# Designing a minibinder against the bleomycin resistance protein

An exposed stretch of β-sheet poses a mixed chemical problem. At this site on the bacterial bleomycin resistance protein, aromatic and aliphatic side chains lie beside carboxylates, a histidine and accessible backbone groups. A binder has to cover nonpolar surface while paying for any water it strips from the polar atoms nearby. Here, variants of a 73-residue helical minibinder are compared against that site. Nothing has been assayed: all structures and all effects on binding are a model's predictions.

Target sequence: MVMRVAIPVLPCRDVQAARSYFTDALGFDTIFTWETPPSYAAVIRDTAEFHLYAESSVGPARVTVIVDDVDSCHDELRARGADIVEPLADRPYGMRDFTVRTPDGHLLIFSQPLTENG

Starting binder sequence: QSPEEVAREIVLDLRAQYDNDPKALGFSILLAIRRRMSREAVKRLSDLAQKLAKSGDESDFEELLNFILDHVQ

Modelled complex:
């Protein structure tokens, strides 16, 4: 048996606004949306896939996204205007990461193991 | 399992769902079938699925079904 992937499904007060943030500020592509205005959207960058659904009451989630070059990722997302709420730094738990906040308050932690930097 | 056997199982299942609730099918199709298609094809799949969800018309269902059969991998 193989578990192949997990897809975070995040509640959003405004799915279109959240989708636009993922595309414009985080460089994701839209796989599909449902309805106009959208009540659901699927977004992806490389293998990182998120689903966004309409919900008025949002409890914020935390999701770690492992990347192969966190410095390049940070520079790109900063240039795109992502809301970086925790700056890029080496962490005592052995990762180099930074944290982005979405419009609904979800936290995306873009992270790379320090051992990959040698 | 061959692509033809996969397509036949998809056709039978989708026909049953369409007959049960013609307007409810499109979203479930997107979630279930998009992984068997290229990302480019999914954009057209989404348009066809939403057209069917709005109309419920058998002609829209048949157009969607033919698209699925042509693009499922």

The starting binder meets the target with helix 2, helix 3 and the loop between them. From helix 2, F27 and L30 lie against the aromatic group of target F32, W34 and Y40. In the loop, R34 and R35 pair with target E49. From helix 3, V42 touches target I31, while A49, Q50 and A53 flank target W34. Target residues are always marked as such, and all other residues belong to the binder. Each step begins from the best design so far and is judged against it.

1. F27A and L30M alter two residues of helix 2. F27 rests against target W34 and Y40, and L30 against target F32 and W34. The modelled interface deteriorates sharply, and the starting design is retained. The variant has no reliable placement on the target. Losing a phenyl ring from an aromatic cluster is a plausible cause, although the more flexible methionine may also contribute.

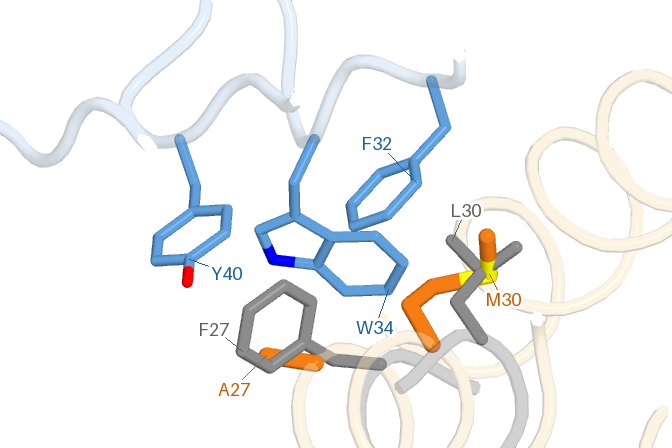
F27A and L30M beside target F32, W34 and Y40, with old side chains in gray, new ones in orange and target residues in blue. Dashes in these pictures mark polar contacts in a single prediction; the discussion ignores those that don't recur across predictions.

2. R34V replaces a loop arginine that lies along target I31 and F32 and forms a salt bridge with target E49. This variant underperforms badly in silico and is set aside. Its binding geometry is uncertain, but the single substitution shows that position 34 matters. Valine is probably too short to span the nonpolar surface, and it offers the carboxylate no polar partner.

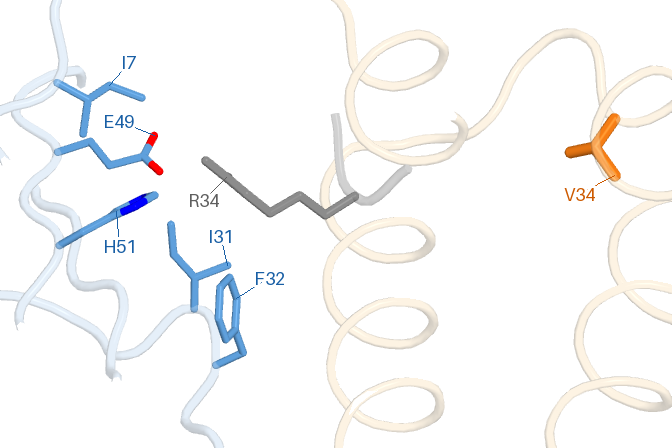
R34V, laid onto the earlier design's pose, with target I7, I31, F32, E49 and H51.

3. L31R and Q50M change helices 2 and 3 together. L31 only grazes target F32, Y40 and H51, whereas Q50 touches target W34 and hydrogen-bonds to the backbone of target T33 and E35. The modelled interface deteriorates greatly, so neither substitution is kept. No dependable pose emerges. A charge beside the aromatic patch may be costly, but its effect cannot be separated from that of replacing the glutamine.

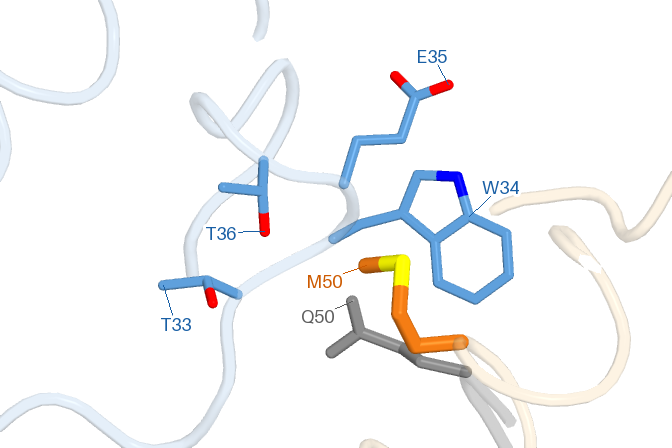
Q50M with target T33, W34, E35 and T36.

4. R35I and Q50I exchange two polar residues for isoleucine. R35 forms a salt bridge with target E49, and Q50 contacts target W34 and the backbone on either side of it. In silico the result is essentially unchanged, and the starting design stays. I35 makes no lasting contact, I50 still touches target W34, and K23 gains a salt bridge with target E35. Either the lost polar contacts contribute little here or other changes offset them.

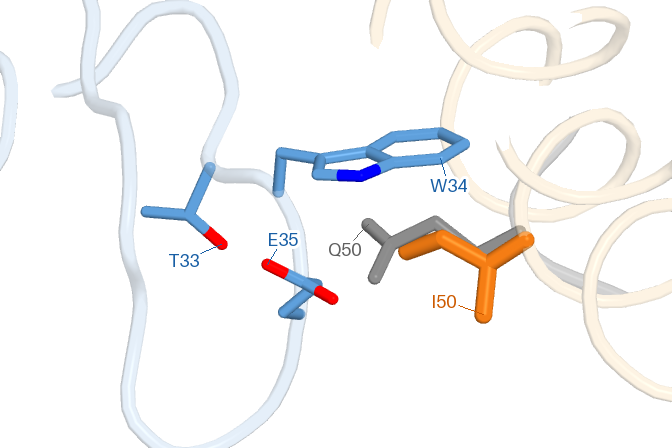
Q50I with target T33, W34 and E35.

5. F27I and L30W shift the aromatic ring along helix 2, from the position that meets target W34 and Y40 to the one that meets target F32 and W34. The pair underperforms by a wide margin in silico and is dropped. The model cannot place this binder with confidence. Both residues remain hydrophobic, which suggests that the patch requires a particular shape as well as nonpolar character.

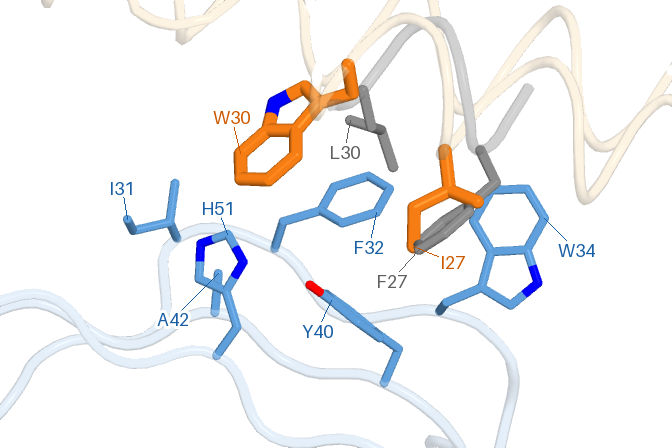
F27I and L30W among target I31, F32, W34, Y40, A42 and H51.

6. G26P and F27H act on adjacent residues, a glycine that scarcely reaches target W34 and the phenylalanine against target W34 and Y40. The modelled interface deteriorates severely, and both substitutions are discarded. No trustworthy contacts can be assigned. Proline lacks the amide hydrogen used in helical hydrogen bonding, and histidine is more polar than phenylalanine, so either could disturb this part of helix 2.

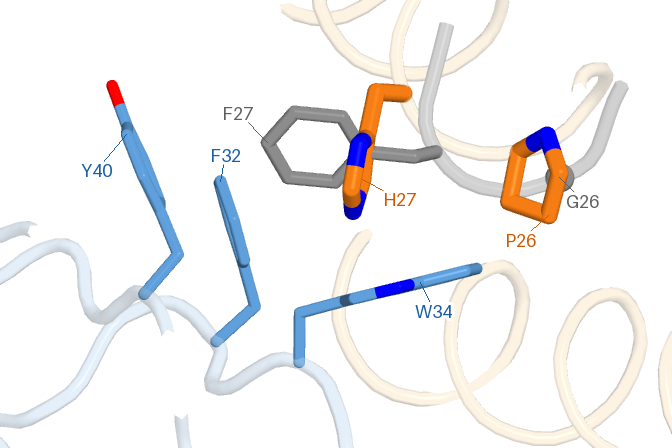
G26P and F27H, laid onto the earlier design's pose, with target F32, W34 and Y40.

7. F27W and L30F enlarge the two side chains that together cover target F32, W34 and Y40. The variant underperforms in silico, leaving the starting design in place. Its position on the target is unresolved. One reading is that the larger rings cannot both fit where phenylalanine and leucine do.

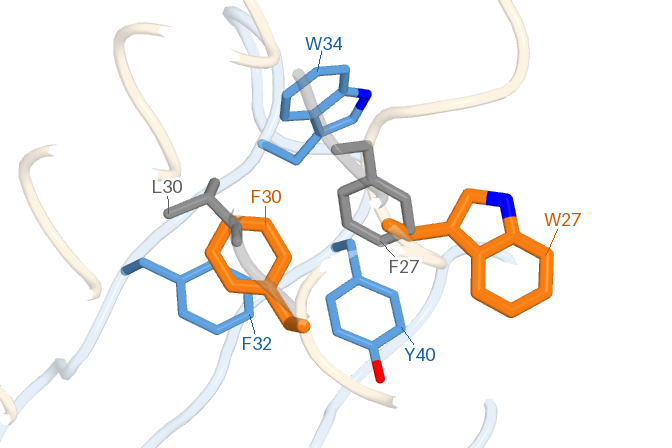
F27W and L30F with target F32, W34 and Y40.

8. G26L adds a side chain where glycine only brushes target W34. R34Y replaces the arginine that covers target I31 and F32 and pairs with target E49. The modelled interface improves greatly, and this becomes the best design so far. L26 now packs against target W34. Y34 lies against target I31, F32, E49 and H51 and hydrogen-bonds to the last two. Elsewhere, K23 gains packing and a salt bridge with target E35, while A53 loses contact with target W34. Tyrosine seems suited to this mixed surface because it combines a broad ring with a polar tip, though this step alone cannot divide the credit between the substitutions.

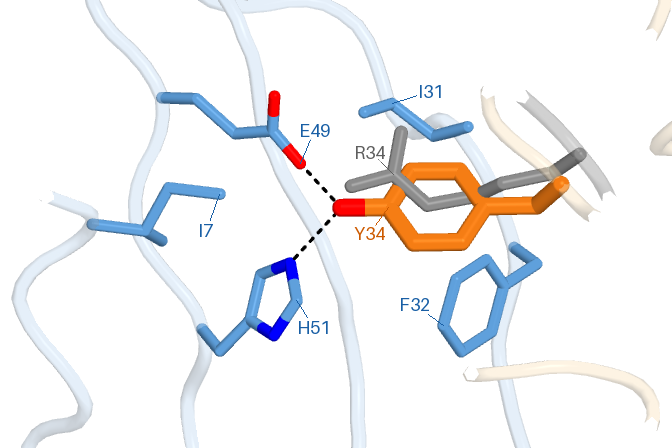
R34Y with target I7, I31, F32, E49 and H51.

9. K23G removes the helix 2 lysine that pairs with target E35, and S46N replaces a helix 3 serine that hydrogen-bonds to the backbone of target T33. The variant outperforms the best design so far in silico, and both substitutions are carried forward. N46 keeps the backbone bond and adds packing against target F32. G23 makes only glancing contact with target W34, which A53 touches again. The longer reach of asparagine may explain the gain, but the glycine may share in it. Evidently the lysine's salt bridge is dispensable in this setting.

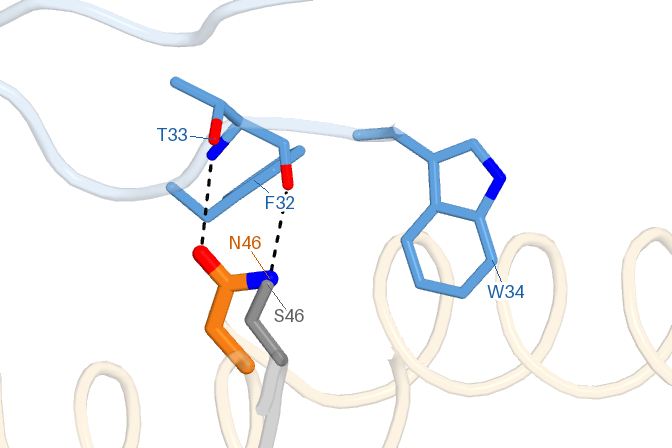
S46N with target F32, T33 and W34.

10. L31F changes a leucine that now lies against target F32 and Y40, while N46L changes the asparagine at target F32 and the backbone of target T33. A large deterioration of the modelled interface follows, and the step 9 design stands. F31 contacts target Y40 and H51. L46 contacts target F32 and W34, but its side chain cannot form a hydrogen bond. A49 and Q50 lose their packing against target W34, as does R39 against target I44. The missing bond or the bulkier ring may shift the way helix 3 sits.

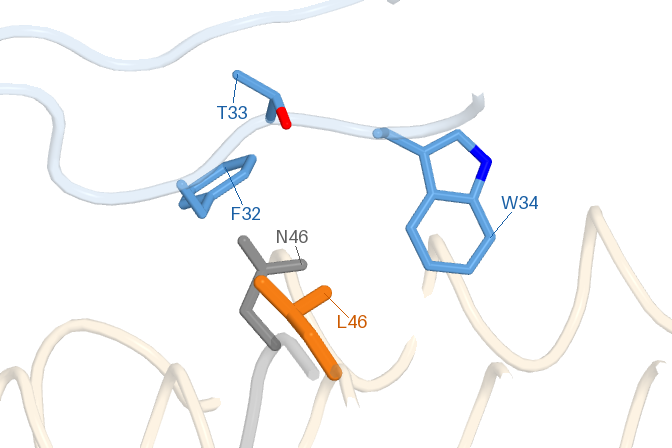
N46L with target F32, T33 and W34.

11. L26G returns the leucine on target W34 to glycine. The variant underperforms in silico, so leucine stays. G26 hardly reaches the tryptophan, R39 leaves target I44, and Q50 loses its bond to the backbone of target E35. This isolates one substitution from step 8 and shows that L26 contributes in its own right, probably by covering the indole ring and steadying the binder's position.

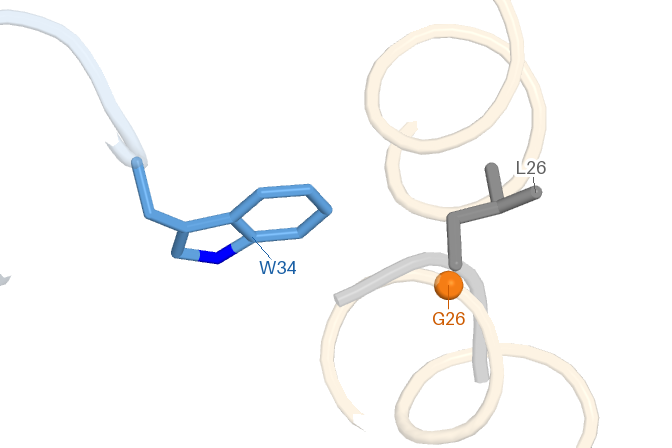
L26G beside target W34.

12. D19P replaces a loop aspartate that has no persistent contact with the target. The modelled interface improves, giving a new best design so far. P19 makes no lasting contact either, and R39 loses its packing against target I44, so the contacts do not explain the gain. Proline may restrict the loop ahead of helix 2 to a useful shape, but that is conjecture.

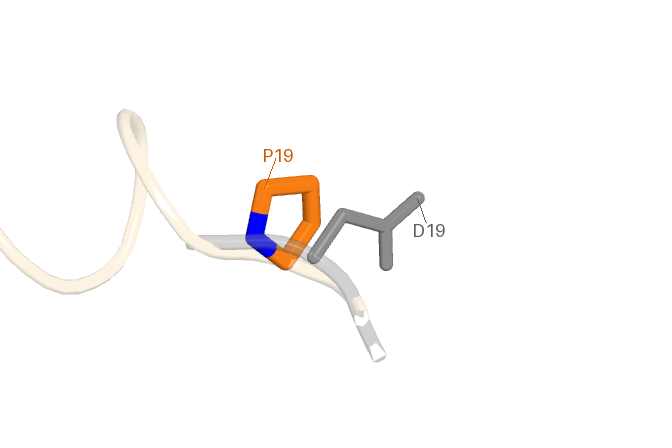
D19P, with no target residue close enough to be drawn.

13. R39Y and V42R alter the early part of helix 3, where R39 now forms a salt bridge with target D29 and V42 touches target F32. In silico the pair underperforms heavily, and it is not kept. The model finds no convincing arrangement of the complex. Removing a charge pair and placing a new charge against a phenyl ring are both plausible penalties.

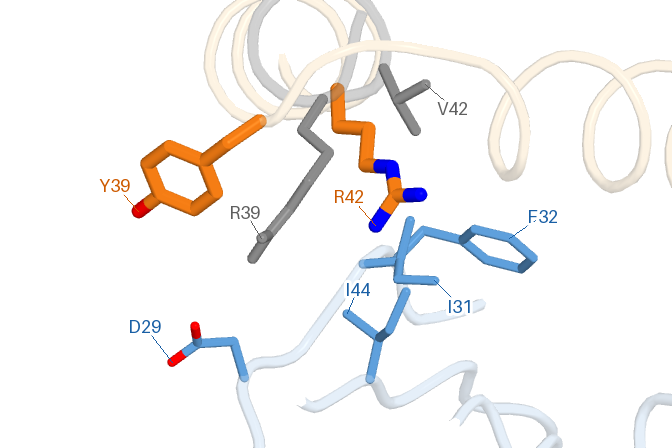
R39Y and V42R, laid onto the earlier design's pose, with target D29, I31, F32 and I44.

14. F27M replaces the ring against target W34 and Y40. Q50I replaces the glutamine that touches target W34 and bonds to the backbone of target T33 and E35. The modelled interface deteriorates, and the step 12 design remains. M27 reaches both aromatic partners, but I50 has no stable contact. Methionine may match the rings less closely, or the lost hydrogen bonds may matter. Q50I is tolerated alongside R35I in step 4, but that different background cannot settle the question.

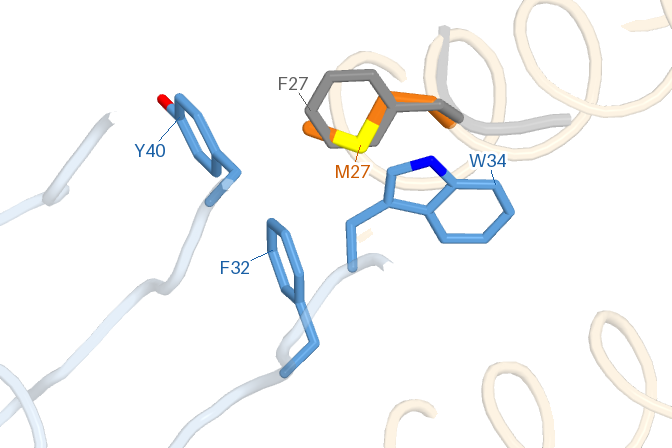
F27M with target F32, W34 and Y40.

15. L31Y substitutes the leucine against target F32 and Y40, and R35D reverses the charge of a loop residue that now only skims target I7. The variant underperforms severely in silico and is set aside. No reliable pose is available to inspect. Tyrosine may crowd the aromatic patch, and aspartate may be repelled by target E49, the partner of R35 in the starting design.

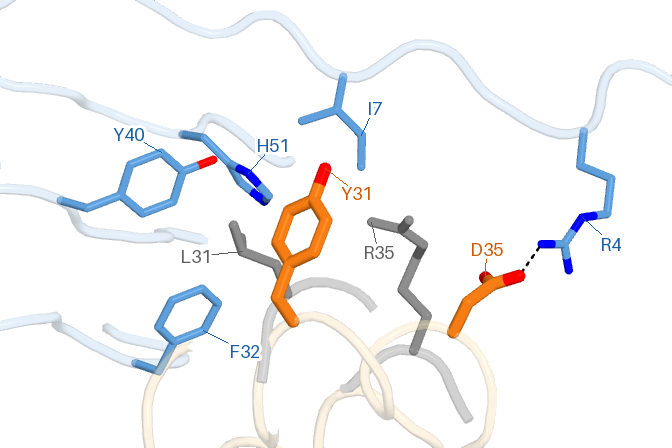
L31Y and R35D with target R4, I7, F32, Y40 and H51.

16. L26V and F27M change two neighbours on target W34, the second of which also meets target Y40. The modelled interface deteriorates steeply, and neither is adopted. Both new side chains keep the same partners, yet L30 loses target F32 and A49 loses target W34. The setback exceeds that of step 14, which also includes F27M. This hints that valine, shorter than leucine and less favourable in a helix, carries a cost of its own.

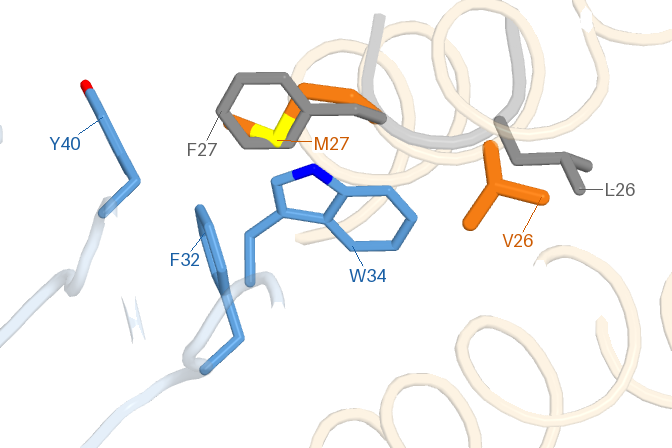
L26V and F27M with target F32, W34 and Y40.

17. L26P changes only the helix 2 leucine that rests on target W34. It underperforms by a large margin in silico, and leucine is retained. P26 still touches the tryptophan, but Q50 loses its bond to the backbone of target T33. Proline costs more than glycine does in step 11, suggesting a distortion of the helix beyond any simple loss of packing.

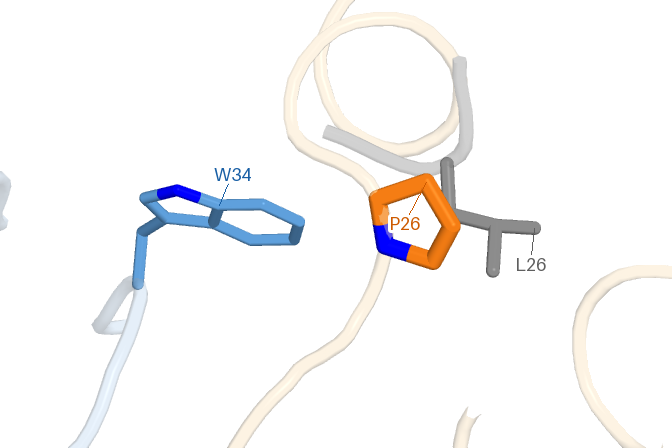
L26P beside target W34.

18. R39H replaces the helix 3 arginine paired with target D29. The modelled interface deteriorates, so arginine stays. H39 hydrogen-bonds to target D29 and touches target I31, while K43 takes up a salt bridge with the same aspartate. These new contacts apparently do not compensate, perhaps because the long, charged arginine engages the carboxylate better than a shorter, mostly neutral histidine can.

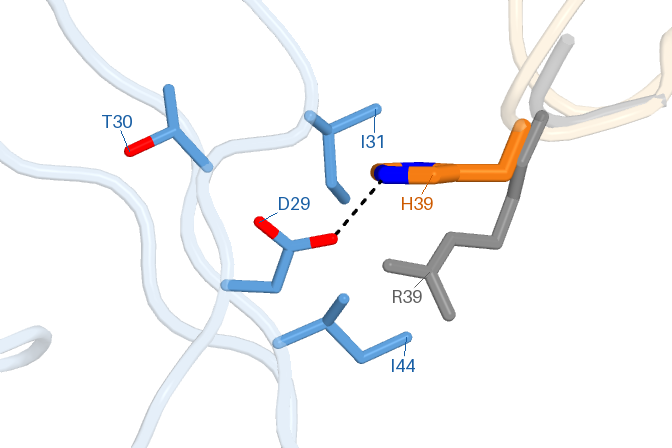
R39H with target D29, T30, I31 and I44.

19. F27Y adds a hydroxyl to the ring against target W34 and Y40, and L30W puts an indole in place of the leucine against target F32 and W34. The variant greatly underperforms in silico and is discarded. Its placement on the target is uncertain. As in steps 5 and 7, a ring at position 30 may be too bulky, although position 27 changes alongside it in every case.

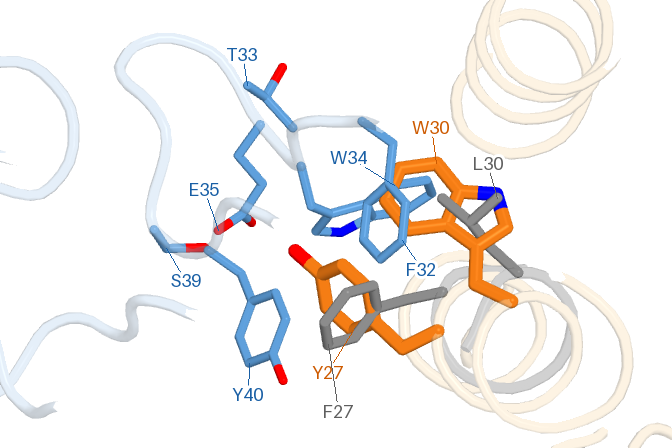
F27Y and L30W, laid onto the earlier design's pose, with target F32, T33, W34, E35, S39 and Y40.

The best design overall is that of step 12, carrying D19P, K23G, G26L, R34Y and S46N. It far outperforms the starting design in silico, and its interface is predicted with confidence.

Final binder sequence: QSPEEVAREIVLDLRAQYPNDPGALLFSILLAIYRRMSREAVKRLNDLAQKLAKSGDESDFEELLNFILDHVQ

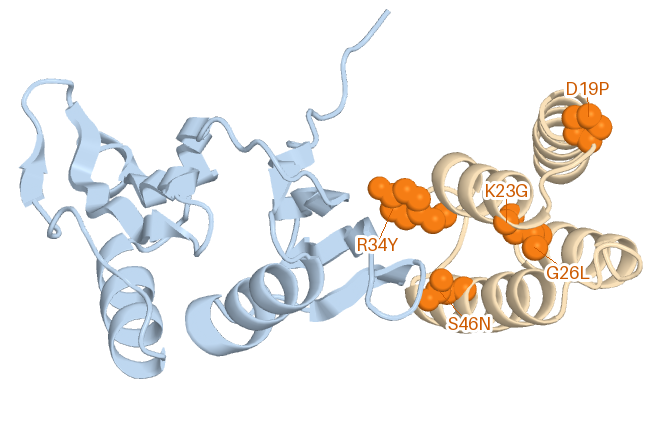
The whole final complex, with the target in pale blue, the binder in pale orange and the side chains that differ from the start as orange spheres.

The predictions favour a binder that surrounds target F32, W34 and Y40 with closely fitted nonpolar side chains. On helix 2 this means leucine at 26, phenylalanine at 27 and leucines at 30 and 31, although only position 26 is tested alone. On helix 3, the small residues V42, A49 and A53 complete the cover.

Around that core, the predictions favour side chains long enough to reach polar partners. Tyrosine at 34 covers target I31 and F32 while bonding to target E49 and H51, and arginine at 39 pairs with target D29. The amides of N46 and Q50 combine packing with hydrogen bonds to the target backbone. Away from the interface, proline is preferred at loop position 19.

The model disfavours glycine or proline at 26, valine at 34 and histidine at 39. Paired substitutions also caution, less directly, against replacing F27, putting rings at 30 or 31, making 46 nonpolar, or bringing arginine to the aromatic patch at 31 or 42. For predicted binding at this site, fit appears to count for more than added hydrophobic bulk.